Side-chain chemistry at a nanobody interface with Rv2556c

A surface that mixes carboxylates with hydrocarbon poses a double problem: a binder must cover the nonpolar groups without stripping the charged ones of water and leaving them unpaired. The site considered here, on the UPF0047 protein Rv2556c of Mycobacterium tuberculosis, is such a surface, with an aspartate-rich strand running beside a helix.

The target sequence is: MDTDVLDVDTARRRIVDLTDAVRAFCTAHDDGLCNVFVPHATAGVAIIETGAGSDEDLVDTLVRLLPRDDRYRHAHGSYGHGADHLLPAFVAPSVTVPVSGGQPLLGTWQSIVLVDLNQDNPRRSVRLSFVEG

The starting nanobody sequence is: QVQLVESGGGLVQAGGSLRLSCAASGLTSSDNSMAWFRRAPGKEREFVAAISLLEDKPYYADSVKGRFTISRDHAKNTVSLQMNSLRPEDTAVYYCAAALYFFRFGRRKDRFYNYWGQGTRVTVSA

All structures and effects on binding are computed predictions, not measurements. Residues are numbered sequentially along each chain, not by an antibody scheme. Each round mutates the binder and is compared with the running best, initially the starting design.

1. Asparagine in place of Asp31, phenylalanine in place of Tyr101 and leucine in place of Phe103 enter together. Asp31 pairs with target Arg13, and both old rings touch target Leu6 and Ala21. The substitutions are predicted to be neutral for affinity and are set aside. Asn31 bonds to the backbone of target Asp9 and Phe101 reaches more nonpolar residues, while Leu103 loses target Ala21 and Leu128, so gains and losses may cancel.

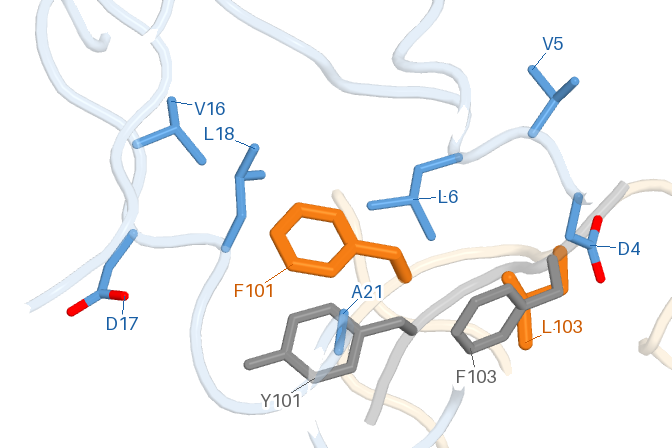
Phenylalanine in place of Tyr101 and leucine in place of Phe103 near target Leu6 and Ala21, with old side chains gray, new ones orange and target residues blue. In every panel, a dashed line is a polar contact in that particular model; the text counts only contacts that most of the models share.

2. This round puts alanine in place of Glu55, methionine in place of Phe102 and isoleucine in place of Phe103. Glu55 pairs with target Arg123, Phe102 only grazes the strand, and Phe103 lies against target Leu6 and Ala21. When introduced, the mutations severely impair predicted binding and are discarded. The binder can no longer be placed reliably, and no single change can be blamed.

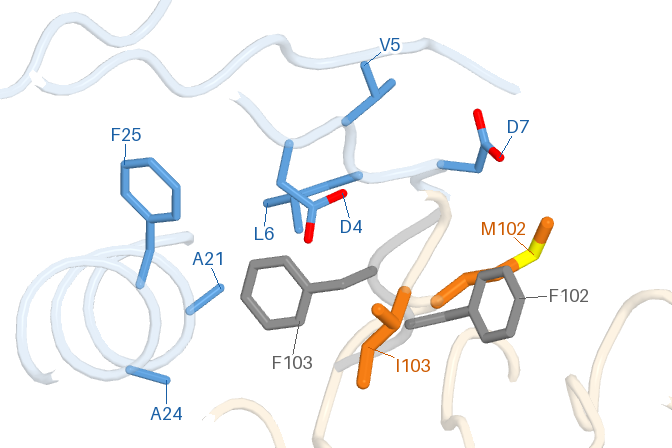
Isoleucine in place of Phe103 and methionine in place of Phe102 near target Leu6, Asp7 and Ala21.

3. Arginine in place of Tyr101 removes a ring touching target Leu6, Asp20 and Ala21. If it is introduced, binding is expected to weaken greatly, so tyrosine stays. No dependable complex emerges; a charged group probably suits this partly nonpolar patch poorly, despite the nearby aspartate.

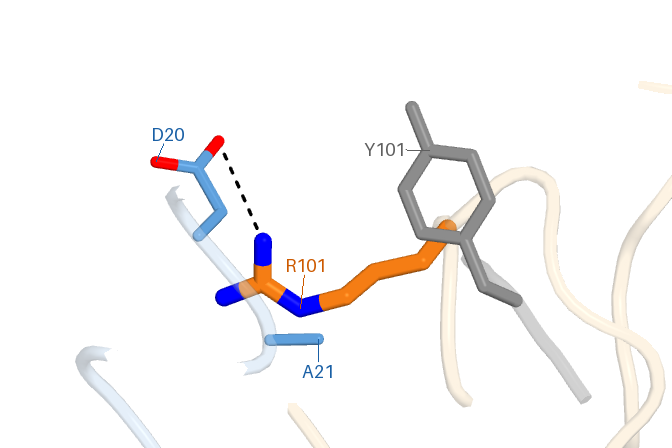
Arginine in place of Tyr101 near target Asp20 and Ala21, with the old binder laid onto the new pose.

4. Isoleucine in place of Leu54 accompanies tyrosine in place of Phe102 and leucine in place of Phe103. Leu54 rests on target Val8, Asp9 and Arg123, and of the two rings only Phe103 is well packed. The combination sharply weakens modelled binding and is dropped. Its placement is too uncertain to reveal a cause, although Leu103 is tolerated in round 1.

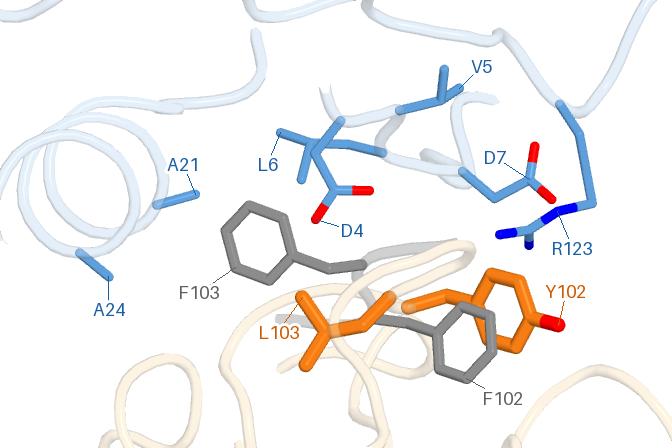
Leucine in place of Phe103 and tyrosine in place of Phe102 near target Leu6, Asp7 and Ala21.

5. Serine in place of Asp31 removes the charge that pairs with target Arg13. With this variant, the binder is predicted to bind as before, and the running best stands. Ser31 makes no lasting contact, suggesting that the salt bridge contributes little.

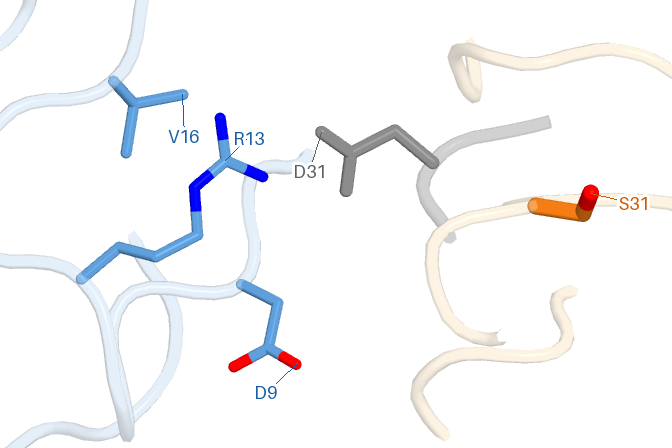
Serine in place of Asp31 near target Asp9, Arg13 and Val16.

6. Tryptophan in place of Phe112 enlarges a ring that meets target Phe25. The substitution greatly reduces predicted affinity and is rejected. No reliable arrangement is found, so crowding by the larger indole is only a possible explanation.

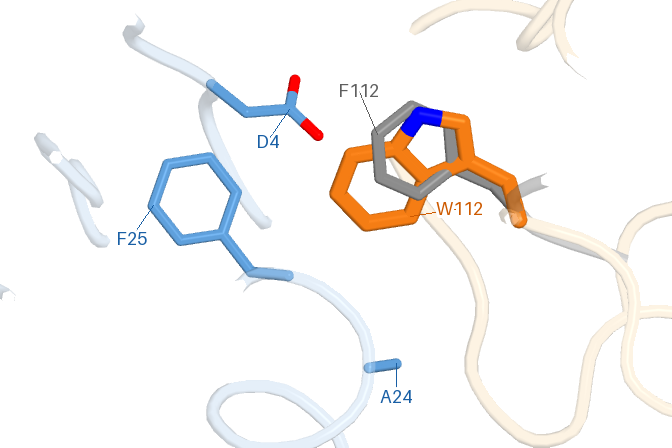
Tryptophan in place of Phe112 near target Ala24 and Phe25.

7. Serine in place of Tyr101 joins lysine in place of Phe105 and arginine in place of Gly106. The tyrosine touches target Leu6, Asp20 and Ala21, while the other two bond through their backbones to target Asp4. When introduced together, they have little effect on computed binding and are not kept. Both new cations pair with target Asp2, and Arg106 also with target Asp4. These bridges may offset reduced packing at position 101 and the separation of binder Phe112 from target Phe25.

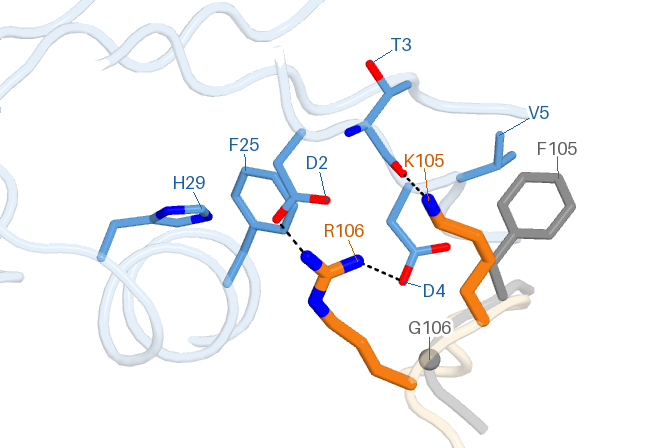
Lysine in place of Phe105 and arginine in place of Gly106 near target Asp2, Asp4 and Phe25.

8. Asparagine in place of Asp31, now alone, changes the partner of target Arg13. If it is introduced, binding is expected to improve, and this design becomes the running best. Asn31 lies against target Val8 and Asp9 and hydrogen-bonds to the latter's backbone. The amide can donate a hydrogen bond, unlike aspartate, and reaches farther than serine, which may explain its advantage over both.

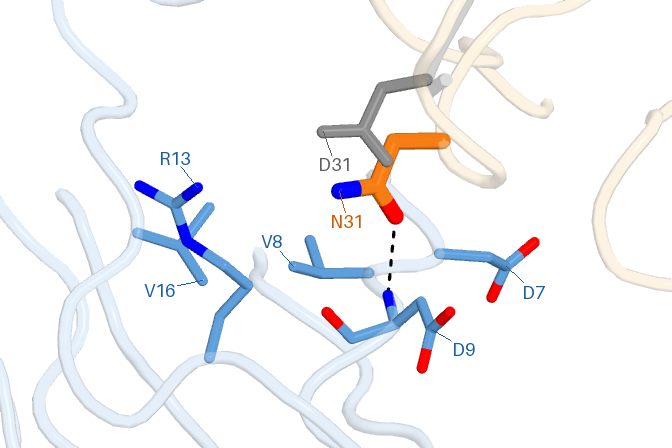
Asparagine in place of Asp31 near target Val8, Asp9 and Arg13.

9. Aspartate in place of Glu55 comes with tyrosine in place of Phe103 and arginine in place of Phe105. Glu55 now sits near the like charge of target Asp7, Phe103 touches target Asp4, Leu6 and Ala21, and Phe105 touches target Asp4. The set improves predicted binding and is carried forward. Asp55 pairs with target Arg123, while Tyr103 and Arg105 bond to the backbones of target Ala21 and Thr3, respectively. Reduced repulsion and added hydrogen bonds may both help, but their shares cannot be separated.

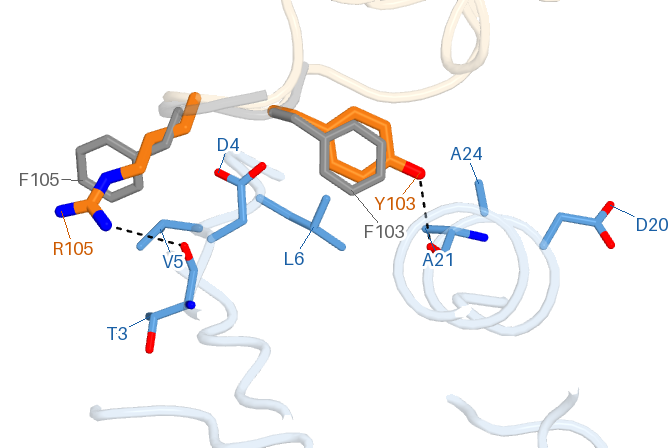
Tyrosine in place of Phe103 and arginine in place of Phe105 near target Thr3, Asp4 and Ala21.

10. Asparagine in place of Tyr101 shortens a residue that now bonds to the backbone of target Asp17 and touches target Leu18, Asp20 and Ala21. Once it is made, the binder is modelled as binding about as before, so tyrosine remains. Asn101 retains only target Ala21; new bonds from binder Ser29 and Ser30 to target Arg13 and Asp9 may compensate.

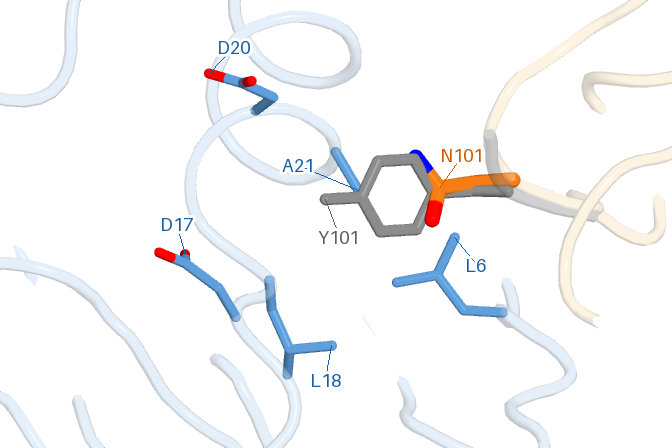
Asparagine in place of Tyr101 near target Asp17, Leu18 and Ala21.

11. Phenylalanine in place of Tyr101 deletes the hydroxyl that bonds to target Asp17. The substitution enhances predicted affinity and joins the running best. The ring now contacts target Leu6, Val8, Val16, Leu18 and Ala21. With no hydroxyl to satisfy, it probably settles more fully into this hydrophobic patch.

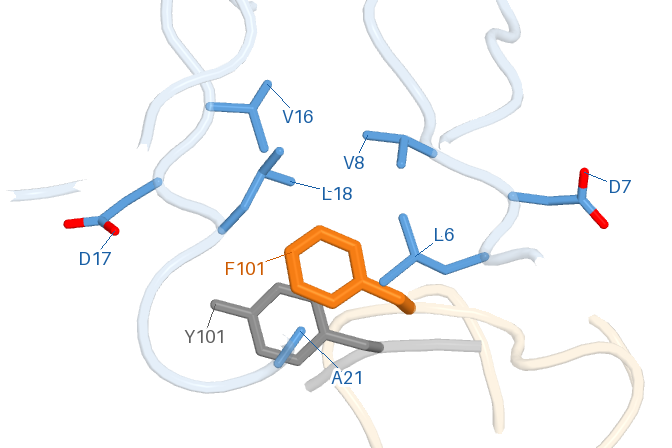
Phenylalanine in place of Tyr101 near target Leu6, Val8, Val16, Leu18 and Ala21.

12. Phenylalanine in place of Arg105 restores the starting residue where arginine pairs with target Asp2 and bonds to target Thr3. When introduced, it has no clear effect on predicted binding, and arginine stays. Phe105 keeps the backbone bond to target Asp4 and leans on that residue, perhaps making up for the lost polar contacts.

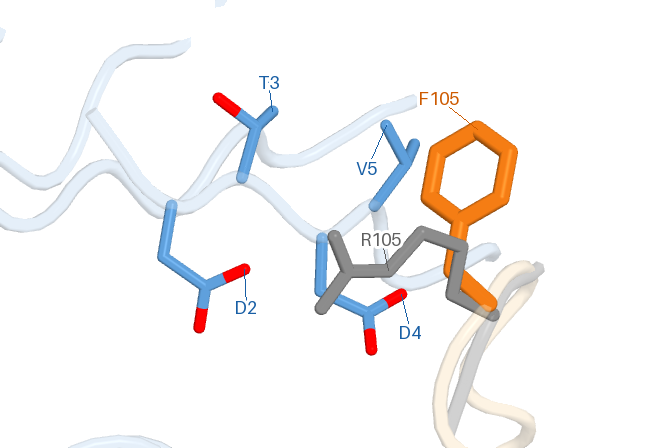
Phenylalanine in place of Arg105 near target Asp2, Thr3 and Asp4.

13. This round puts serine in place of Tyr103, glycine in place of Arg105 and valine in place of Phe112. The old rings cover target Leu6, Ala21, Ala24 and Phe25, and the arginine pairs with target Asp2. If these are introduced, binding is expected to weaken greatly, so none is kept. Ser103 bonds to target Asp4, Gly105 keeps only its backbone bond, and Val112 merely brushes target Ala24. The combined loss of side-chain contact is the likely cause.

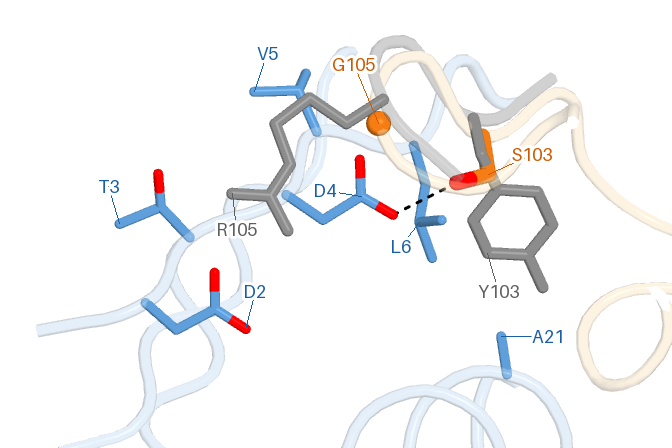
Serine in place of Tyr103 and glycine in place of Arg105 near target Asp2, Asp4 and Leu6.

14. Valine in place of Arg104 changes a residue that pairs with target Asp7, bonds to target Ser125 and holds target Asp4 and Val5 through its backbone. The mutation greatly weakens computed binding and is rejected. Val104 preserves the backbone bonds and the packing against target Val5, which points to the missing guanidinium contacts as the cause.

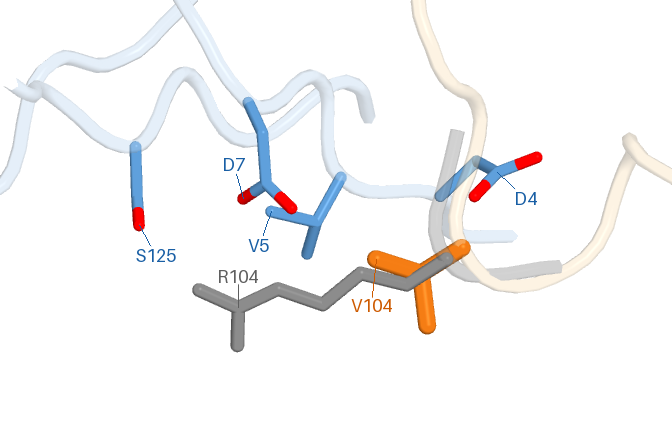
Valine in place of Arg104 near target Val5, Asp7 and Ser125.

15. Methionine in place of Phe102 alters a residue joined backbone to backbone with target Asp7. With this variant, the binder is predicted to bind as before, and phenylalanine stays. The bond persists, so the side chain appears secondary. Binder Arg105 also loses target Asp2 and Thr3 without evident cost.

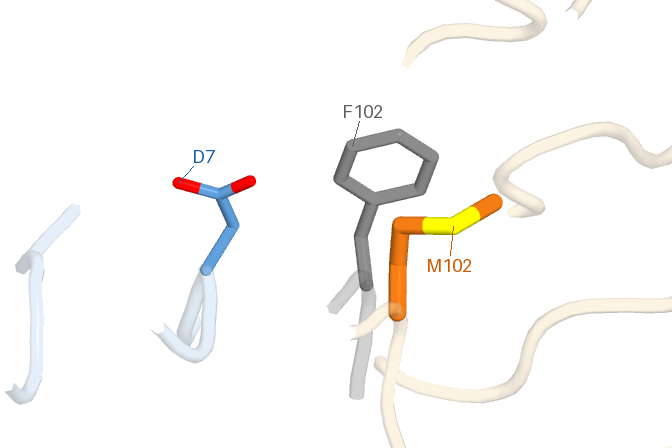
Methionine in place of Phe102 beside target Asp7.

16. Isoleucine in place of Ser30 enlarges a residue touching target Arg13. The substitution is neutral for predicted affinity and is not retained. Ile30 touches target Asp9 instead, probably trading one minor contact for another.

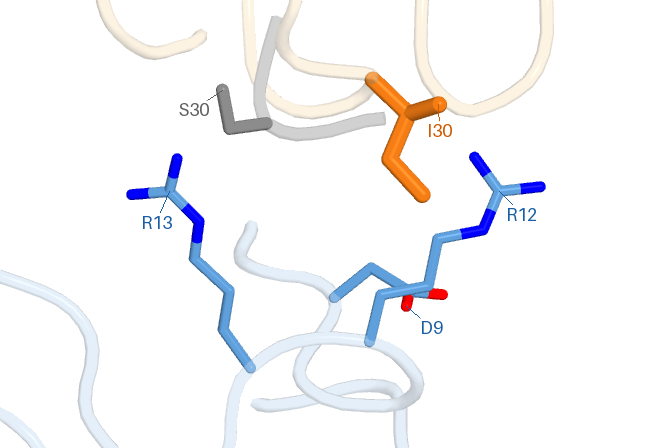
Isoleucine in place of Ser30 near target Asp9, Arg12 and Arg13.

17. Leucine in place of Arg105 removes the group that engages target Asp2 and Thr3. When introduced, it probably impairs modelled binding, and arginine is retained. Leu105 meets target Asp4 much as phenylalanine does in round 12, so the contacts do not explain why the two fare differently.

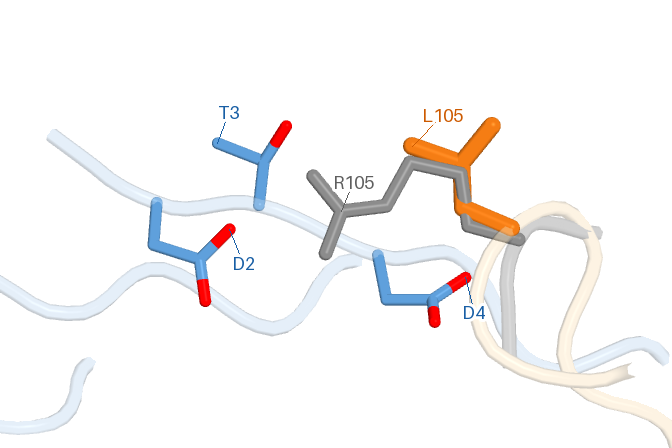
Leucine in place of Arg105 near target Asp2, Thr3 and Asp4.

18. Isoleucine in place of Leu54 joins tyrosine in place of Phe102 and alanine in place of Arg107. Leu54 touches target Asp7, Asp9 and Arg123, Phe102 bonds to target Asp7, and Arg107 has no stable partner on the target. The combination probably weakens predicted binding and is dropped. Ile54 and Tyr102 add packing, but binder Phe101 loses target Val8 and Val16, a possible cause that cannot be assigned to one mutation.

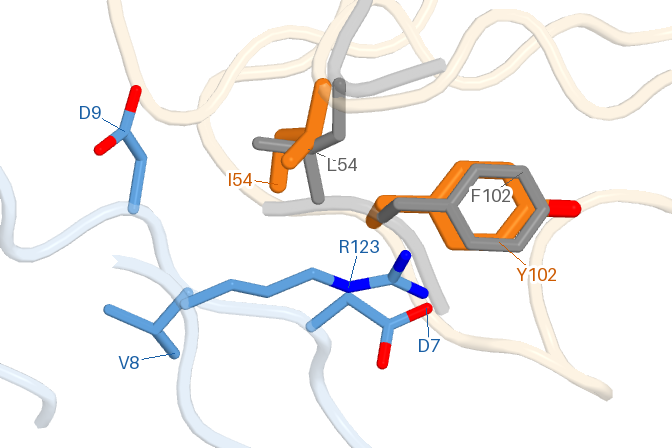
Isoleucine in place of Leu54 and tyrosine in place of Phe102 near target Asp7, Val8, Asp9 and Arg123.

The overall best design comes from round 11 and carries Asn31, Asp55, Phe101, Tyr103 and Arg105. Its predicted binding is far better than that of the start, and its interface is modelled with moderate confidence.

Its sequence is: QVQLVESGGGLVQAGGSLRLSCAASGLTSSNNSMAWFRRAPGKEREFVAAISLLDDKPYYADSVKGRFTISRDHAKNTVSLQMNSLRPEDTAVYYCAAALFFYRRGRRKDRFYNYWGQGTRVTVSA

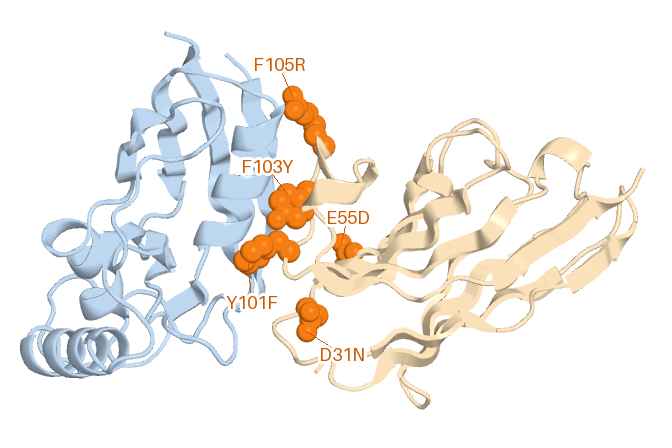
The final complex, with the target pale blue, the binder pale orange and side chains that differ from the start as orange spheres.

The predictions favor an interface carried mainly by the binder's CDR3 loop, whose backbone bonds along the target's acidic strand. They favor phenylalanine at 101 for the hydrophobic patch, an aromatic ring at 103 over target Leu6 and Ala21, arginine at 104 for target Asp7 and Ser125, and phenylalanine at 112 against target Phe25. Binder position 105 accepts arginine or phenylalanine, and positions 30 and 102 allow some variation.

Outside that loop, the favored binder has Leu54 and Asp55 beside target Arg123, and asparagine at 31, although its contacts do not persist in the final model. The predictions argue against arginine at 101, valine at 104, tryptophan at 112, shrinking 103, 105 and 112 together, and probably leucine at 105.